The target was a nucleotidyltransferase domain-containing protein from Chloroflexota.

Target sequence: MAMQQISADQMQSLHDLLARSSDILVAYLFGSFARGKAGPLSDLDVAILLAGRLSREGRLQRRLDIGWEISHLLRVDAVDVVVLNDAPLPLAYRVLRDGVVLFCQDEDARIRYQADIISRYLDFKPLLERHARALIHRGRTGDLFNGHHPYHQALQRHRRRRGGPARNAEDPT

Starting nanobody, numbered sequentially along the chain: DVQLVESGGGLVQPGGSLRLSCAASESTISGYIMAWYRQGPGEQRELVAVILSNGVAFYADSVKGRFTISRDNAKNMVYLLMSNLRPEDTAVYYCNRFFTGPWGQGTQVTVSS

Here is the predicted structure of the unmutated complex.
């Protein structure tokens, strides 16, 4: 049975689990728990930045291992782990915008990653908006940058910019 | 290094209230998770409340609904408002930037008739 709220003790356990791993450079809590708006069906959303030495295959294995460890330790079924090294740019940006640093062992890595993602997202955002408009002229949803900052609401991931690898979708969905 | 000084403790009757303060210096608390712990006589130190850098809080079950943790990043302060106090809340209360960091002197709270 999934727990609906996370206690202070569960937060301590989560922190301690992440801090034991030398390959986790930075971890964020994001999503509804980080915003204080978690409900009974909310996922526990954790994002991690892994050491650069790991291969892509290694990062996938660590994602699965960490997800399983969190679920078992906290007795929470609905756990989502995002590996920021491989995350689409809009998701990475949302983690930085809405997330809270839960653990950090390499502050320089955190700052460099944050600057990189923000810079790339700002370059990418105009392209994403143009793609959304192009798709909309066939079945319009309105240009919905009506939050005060980009995409603090549920907008789809999309697109491209000056060579950023992360994308939310070229097709908005 | 951050320096943390706890204050606001004292003697209070059951059902009473106290507001603890944690003043930080030498470094900012902005961007850091802050927490209150307590240690009763002959007991292990236990986590009471955690507050994320954006103000979202989590509580131990024993204090949920009675205690409120808050922060003022501009003043470099963390607070613990304790309401409906019980004798079992008697402890030295500590503020800490990390769950496992070095401990200060704390502030004594005594709940007694």
């Amino acid at each position: 049975m999934a727990m609906q709220q996370i206690s202070a003790d569960q937060m301590q356990s989560l922190h301690d689990l992440l801090a034991r791993s030398s390959d986790i450079l930075v971890a964020y809590l994001f999503g509804s728990f980080a915003r204080g708006k978690a409900g009974p069906l909310s996922d526990l959303d954790v994002a991690i930045l892994l050491a650069g030495r790991l291969s892509r295959e290694g990062r996938l294995q660590r994602r699965l291992d960490i997800g399983w460890e969190i679920s078992h330790l906290l007795r929470v079924d609905a756990v989502d782990v995002v590996v920021l090294n491989d995350a689409p740019l809009p998701l990475a940006y949302r983690v930085l915008r809405d997330g809270v640093v839960l653990f950090c062992q390499d502050e320089d890595a955190r700052i460099r990653y944050q600057a990189d993602i923000i810079s790339r997202y700002l370059d990418f955002k105009p392209l994403l908006e143009r793609h959304a408009r192009a798709l909309i002229h066939r079945g319009r949803t309105g240009d919905l940058f009506n939050g005060h900052h980009p995409y603090h609401q549920a907008l789809q991931r999309h697109r491209r910019r000056r060579g950023g690898p992360a994308r939310n979708a070229e097709d908005p969905t | 290094d951050v320096q943390l000084v706890e204050s606001g403790g004292g003697l209070v009757q059951p059902g009473g209230s106290l507001r603890l303060s944690c003043a930080a210096s030498e470094s900012t608390i902005s961007g850091y998770i802050m927490a209150w712990y307590r240690q009763g006589p002959g007991e292990q130190r236990e986590l009471v409340a955690v507050i994320l850098s954006n103000g979202v809080a989590f509580y131990a079950d024993s204090v949920k609904g009675r205690f409120t943790i808050s922060r003022d990043n501009a003043k470099n302060m963390v607070y613990l408002l304790m309401s409906n106090l019980r004798p079992e809340d008697t402890a030295v209360y500590y503020c800490n930037r990390f769950f496992t960091g070095p401990w200060g002197q704390g502030t004594q709270v005594t709940v007694s008739s």

All structures and binding outcomes here were predicted by computation, and none was measured.

The first variant changed the binder's valine 56 to phenylalanine. Carrying this mutation, the binder was predicted to bind worse than the starting design, which remained the incumbent, or best design so far. Val56, in the CDR2 loop, had rested against the target's Arg35 and Gly36. With phenylalanine, no reliable bound arrangement emerged, perhaps because the ring needed more room than the compact valine.

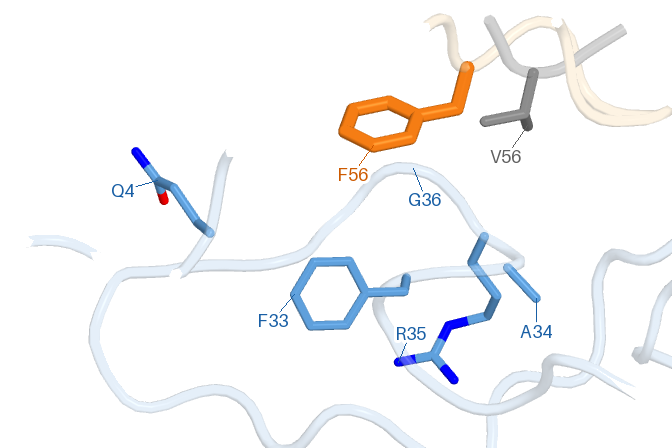
Valine 56 to phenylalanine near target Ala34, Arg35 and Gly36, with the old side chain gray, the new one orange and target residues blue. Dashes in these pictures mark polar contacts in a single prediction; the description keeps to bonds found in a majority of the models.

Once phenylalanine 58 to glutamine was introduced in CDR2, the predicted interaction weakened. Phe58 had lain against the target's Ile6 and Met11, whereas the variant could not be placed with confidence. A polar amide was probably a poor substitute for an aromatic ring beside these hydrophobic side chains.

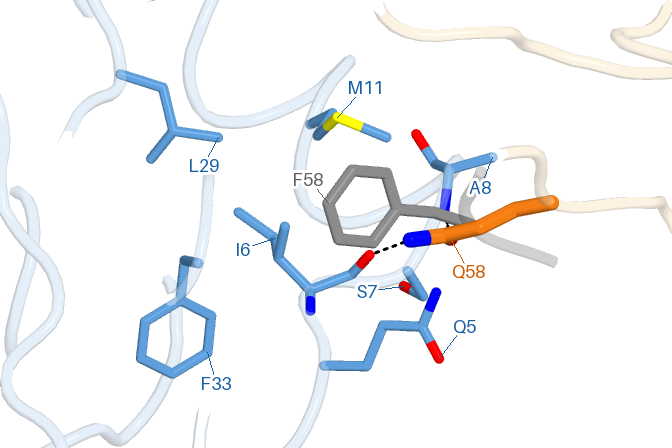
Phenylalanine 58 to glutamine, with target Ile6, Ala8 and Met11.

The modelled complex bearing leucine 52 to valine was likely looser than the incumbent's. Leu52 of CDR2 had touched the target's Val100, a strand residue, and the variant's position was uncertain. Valine is also hydrophobic but is a carbon shorter, so reach may have mattered here.

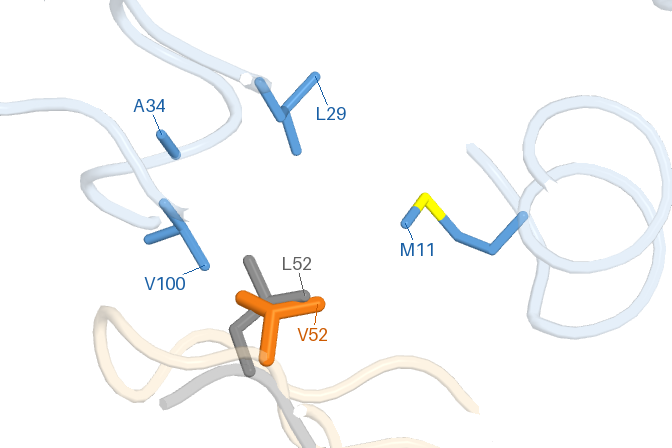
Leucine 52 to valine, overlaid on the earlier design's pose, with target Leu29, Ala34 and Val100.

Changing asparagine 54 to arginine made the nanobody bind worse in the prediction. Asn54, also in CDR2, had hydrogen-bonded to the backbone of the target's Ala34 and leaned on its Val100. The variant yielded no dependable complex, and a long, charged arginine plausibly could not fit where the short amide had.

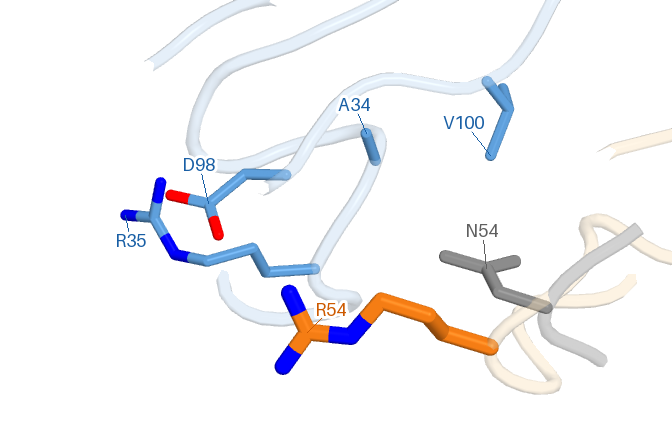
Asparagine 54 to arginine, with target Ala34, Arg35, Asp98 and Val100.

With threonine 100 to arginine, in the binder's CDR3 loop, predicted binding improved greatly, and this variant became the incumbent. Neither the threonine nor the arginine held a consistent contact with the target, so the contacts did not explain the gain.

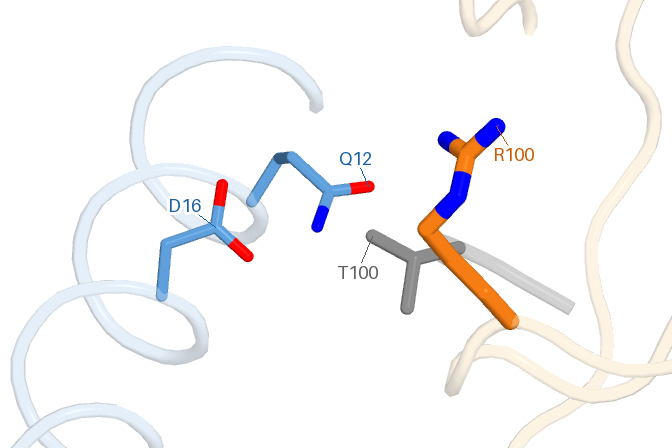
Threonine 100 to arginine, with target Gln12 and Asp16.

The isoleucine 33 to methionine variant was computed to be a worse binder than the new incumbent. In CDR1, Ile33 had sat against the target's Val100 and Leu102. Methionine kept Leu102 but exchanged Val100 for Met11, while the binder's Tyr32 gained a hydrogen bond to the target's Glu107. The new contacts did not compensate, possibly because branched isoleucine fitted the strand better than flexible methionine.

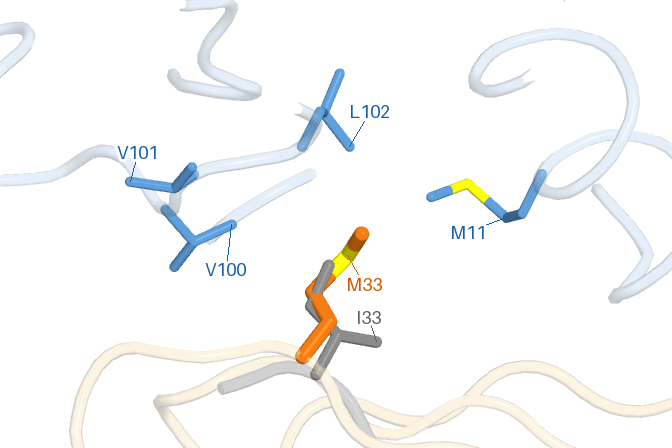
Isoleucine 33 to methionine, with target Met11, Val100 and Leu102.

Carrying tyrosine 59 to arginine, the binder was predicted to bind far worse than the incumbent. The backbone of Tyr59, in CDR2, had hydrogen-bonded to the backbone of the target's Ala8, and the variant had no trustworthy placement. Arginine offers the same backbone groups, so that bond alone could not account for the loss.

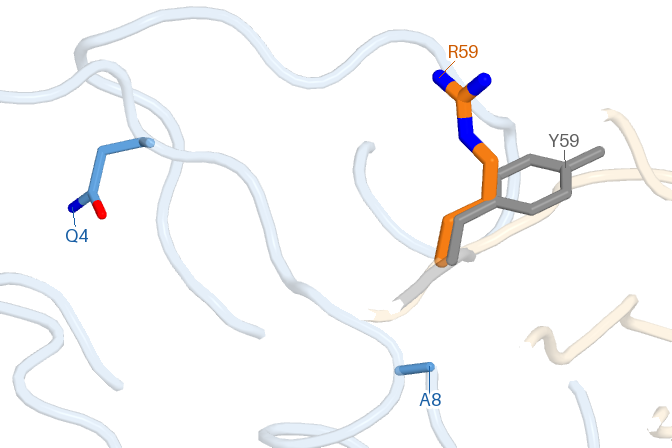
Tyrosine 59 to arginine, with target Gln4 and Ala8.

Once leucine 52 to serine was introduced, the modelled interaction weakened sharply. Leucine had covered the target's Val100, but with small, polar serine the binder found no well-defined position. Together with the valine result, this suggested that position 52 needed a hydrophobic side chain of sufficient length.

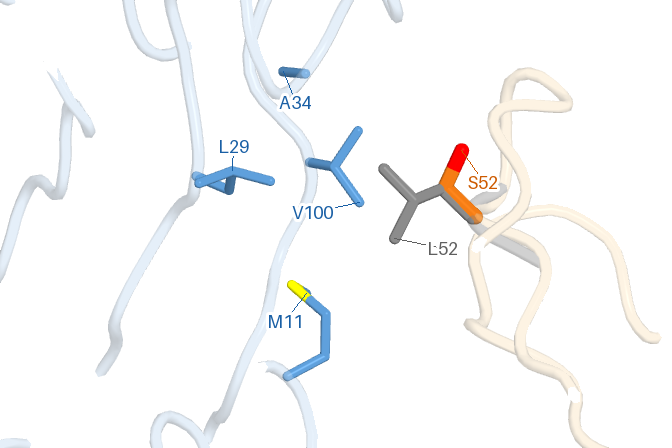
Leucine 52 to serine, overlaid on the earlier design's pose, with target Leu29, Ala34 and Val100.

The predicted complex bearing asparagine 54 to aspartate was likely much looser than the incumbent's. Asn54 had bonded to the backbone of the target's Ala34, and the variant could not be reliably positioned. Aspartate has nearly the same shape but carries a negative charge and lacks the amide's donor hydrogens. If the partner was a backbone carbonyl, aspartate could not have supplied that bond.

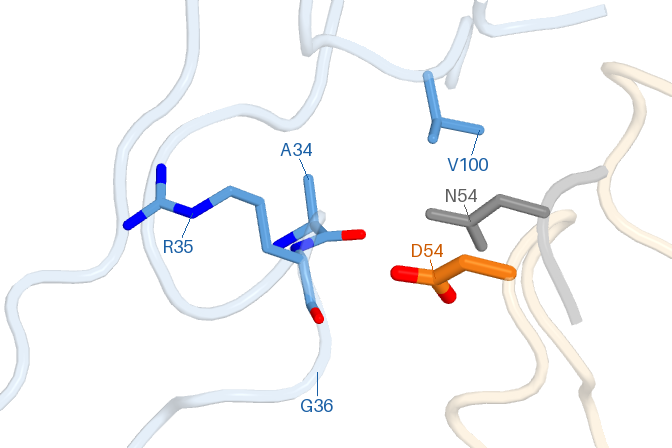
Asparagine 54 to aspartate, with target Ala34, Arg35, Gly36 and Val100.

Mutating isoleucine 33 to tyrosine made the nanobody a far worse binder by prediction. Isoleucine's contacts with the target's Val100 and Leu102 gave way to an uncertain complex. The ring may have been too bulky, and both replacements at this position pointed to a preference for isoleucine's compact shape.

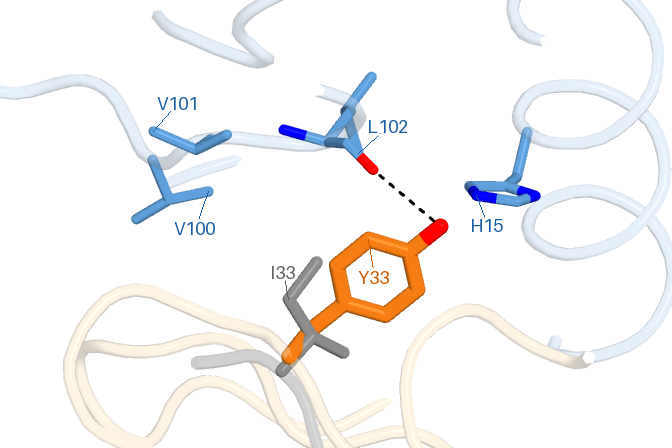
Isoleucine 33 to tyrosine, with target His15, Val100 and Leu102.

With tyrosine 59 to threonine, computed binding suffered. The main-chain hydrogen bond to the target's Ala8 survived, leaving no lost contact to explain the decline. Since arginine had also fared poorly, the tyrosine side chain probably contributed something of its own, perhaps support for the binder's local structure.

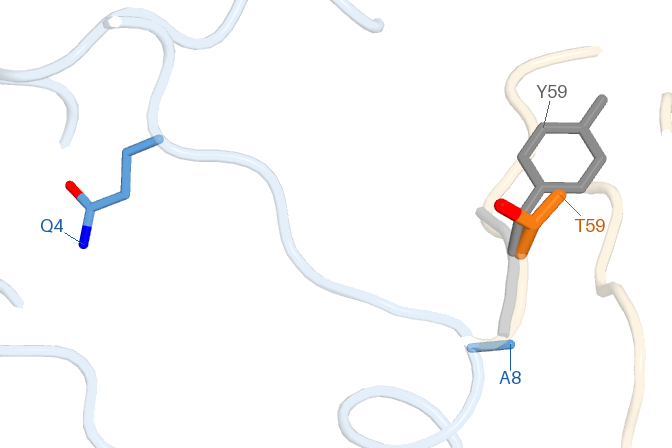
Tyrosine 59 to threonine, with target Gln4 and Ala8.

The phenylalanine 98 to glycine variant was predicted to be a better binder than the incumbent and replaced it, retaining Arg100. In CDR3, Phe98 had pressed against Met11, Gln12 and His15 on a target helix. Glycine instead made a hydrogen bond from its backbone to His15. The target's Gln12 also regained contacts seen in the starting design: a hydrogen bond with the binder's Tyr37 and packing with its Phe99. Removing the ring may have let these neighbors settle against the helix.

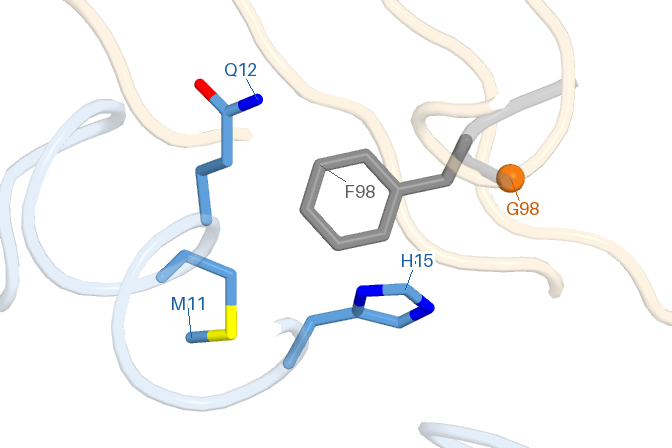
Phenylalanine 98 to glycine, with target Met11, Gln12 and His15.

Carrying phenylalanine 99 to glycine, the binder bound far worse than this incumbent in the prediction. Phe99 of CDR3 had lain across the target's Gln12 and His15, and without it no convincing complex formed. This ring apparently supplied important packing, although consecutive glycines may also have made the loop too flexible.

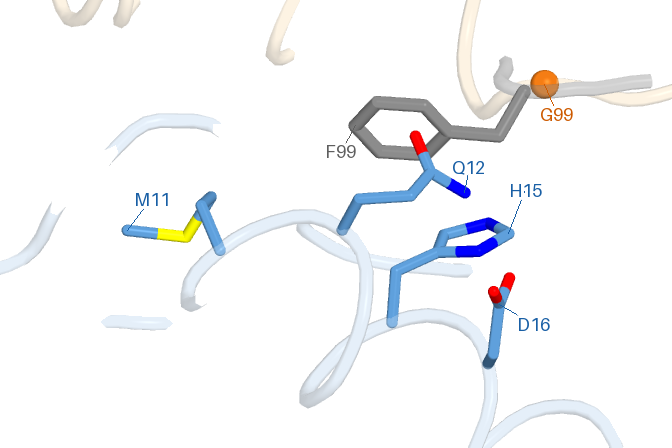
Phenylalanine 99 to glycine, with target Met11, Gln12, His15 and Asp16.

Once glycine 98 to aspartate was introduced, the predicted interaction strengthened, and Asp98 was carried forward alongside Arg100. Glycine's backbone hydrogen bond to the target's His15 gave way to a glancing contact, and the binder's Phe58 lost a contact with the target's Ala8. These changes did not explain the improvement, though both mutations at position 98 suggested that packing there was dispensable.

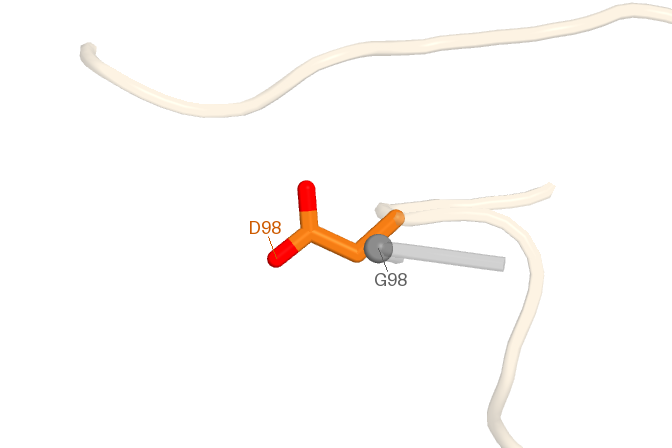
Glycine 98 to aspartate, with no target residue near enough to be drawn.

The modelled complex bearing phenylalanine 99 to asparagine was likely far looser than the incumbent's. Asparagine still met the target's Gln12 but no longer reached His15, and renewed contact between the binder's Phe58 and the target's Ala8 did not make up for it. As with glycine, the result implied a need for a broad side chain spanning Gln12 and His15.

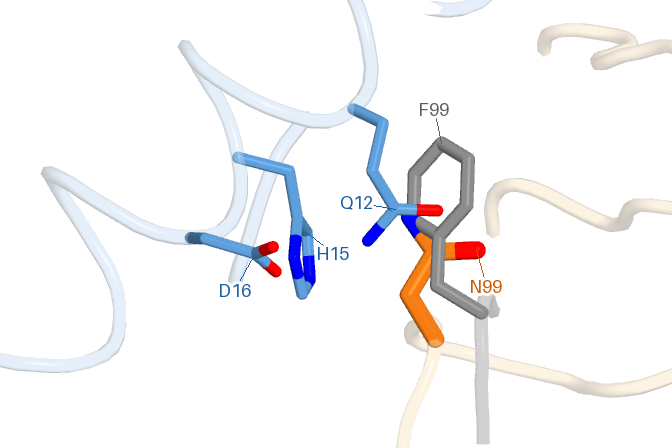
Phenylalanine 99 to asparagine, with target Gln12, His15 and Asp16.

Changing asparagine 54 to leucine made predicted binding much worse. Leucine preserved the contact with the target's Val100 but lost the hydrogen bond to its Ala34 backbone, while the binder's Phe58 again picked up the target's Ala8. Because leucine is roughly similar to asparagine in shape, the missing polar bond was the likeliest cause.

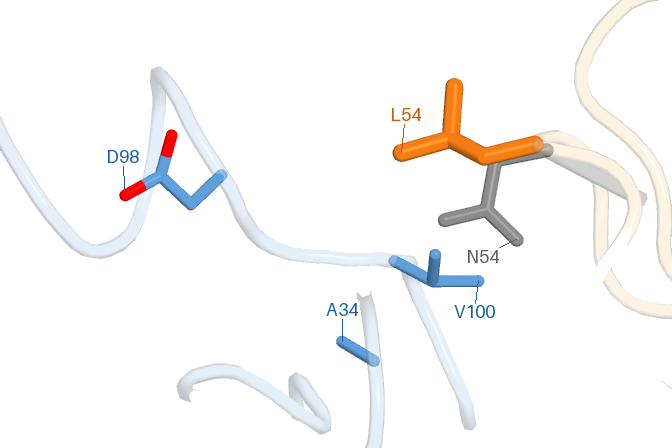
Asparagine 54 to leucine, with target Ala34, Asp98 and Val100.

The best design overall combined threonine 100 to arginine with phenylalanine 98 to aspartate, reached by way of glycine. It was predicted to bind far better than the starting nanobody, with a confidently modelled interface.

Final sequence: DVQLVESGGGLVQPGGSLRLSCAASESTISGYIMAWYRQGPGEQRELVAVILSNGVAFYADSVKGRFTISRDNAKNMVYLLMSNLRPEDTAVYYCNRDFRGPWGQGTQVTVSS

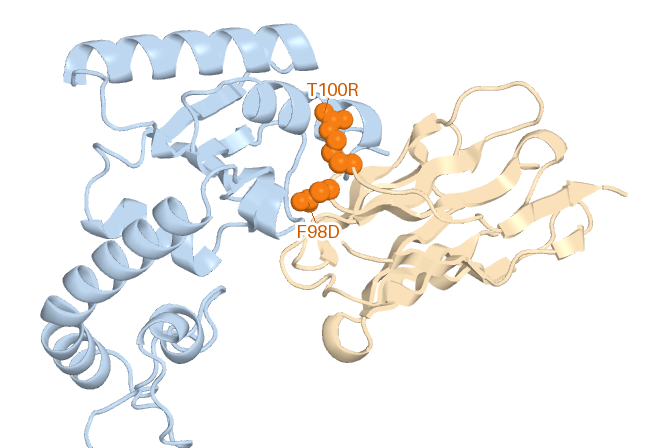
The whole final complex, with the target pale blue, the binder pale orange and the side chains that differ from the start as orange spheres.

For this target, the predictions favored a largely hydrophobic binder surface of well-matched shapes. That meant branched Ile33 against the target's Leu102, Leu52 reaching its Val100, and compact Val56 beside its Arg35 and Gly36. Aromatic rings were preferred at binder position 58, over the target's Ile6 and Met11, and at 99, over its Gln12 and His15. The binder's framework, never varied, added Leu47 and Val50 against the target's Ala8 and a hydrogen bond from Tyr37 to its Gln12.

The predictions also favored hydrogen bonds to the target's backbone, from a short, neutral asparagine at binder position 54 to Ala34 and from the main chain at 59, preferably a tyrosine, to Ala8. In CDR3 they preferred aspartate at 98 and arginine at 100, although neither made substantial contact. The changes to avoid, by these predictions, were bulky rings at 33 or 56, methionine at 33, shorter side chains at 52, loss of the rings at 58, 59 or 99, and charged or hydrophobic replacements for Asn54.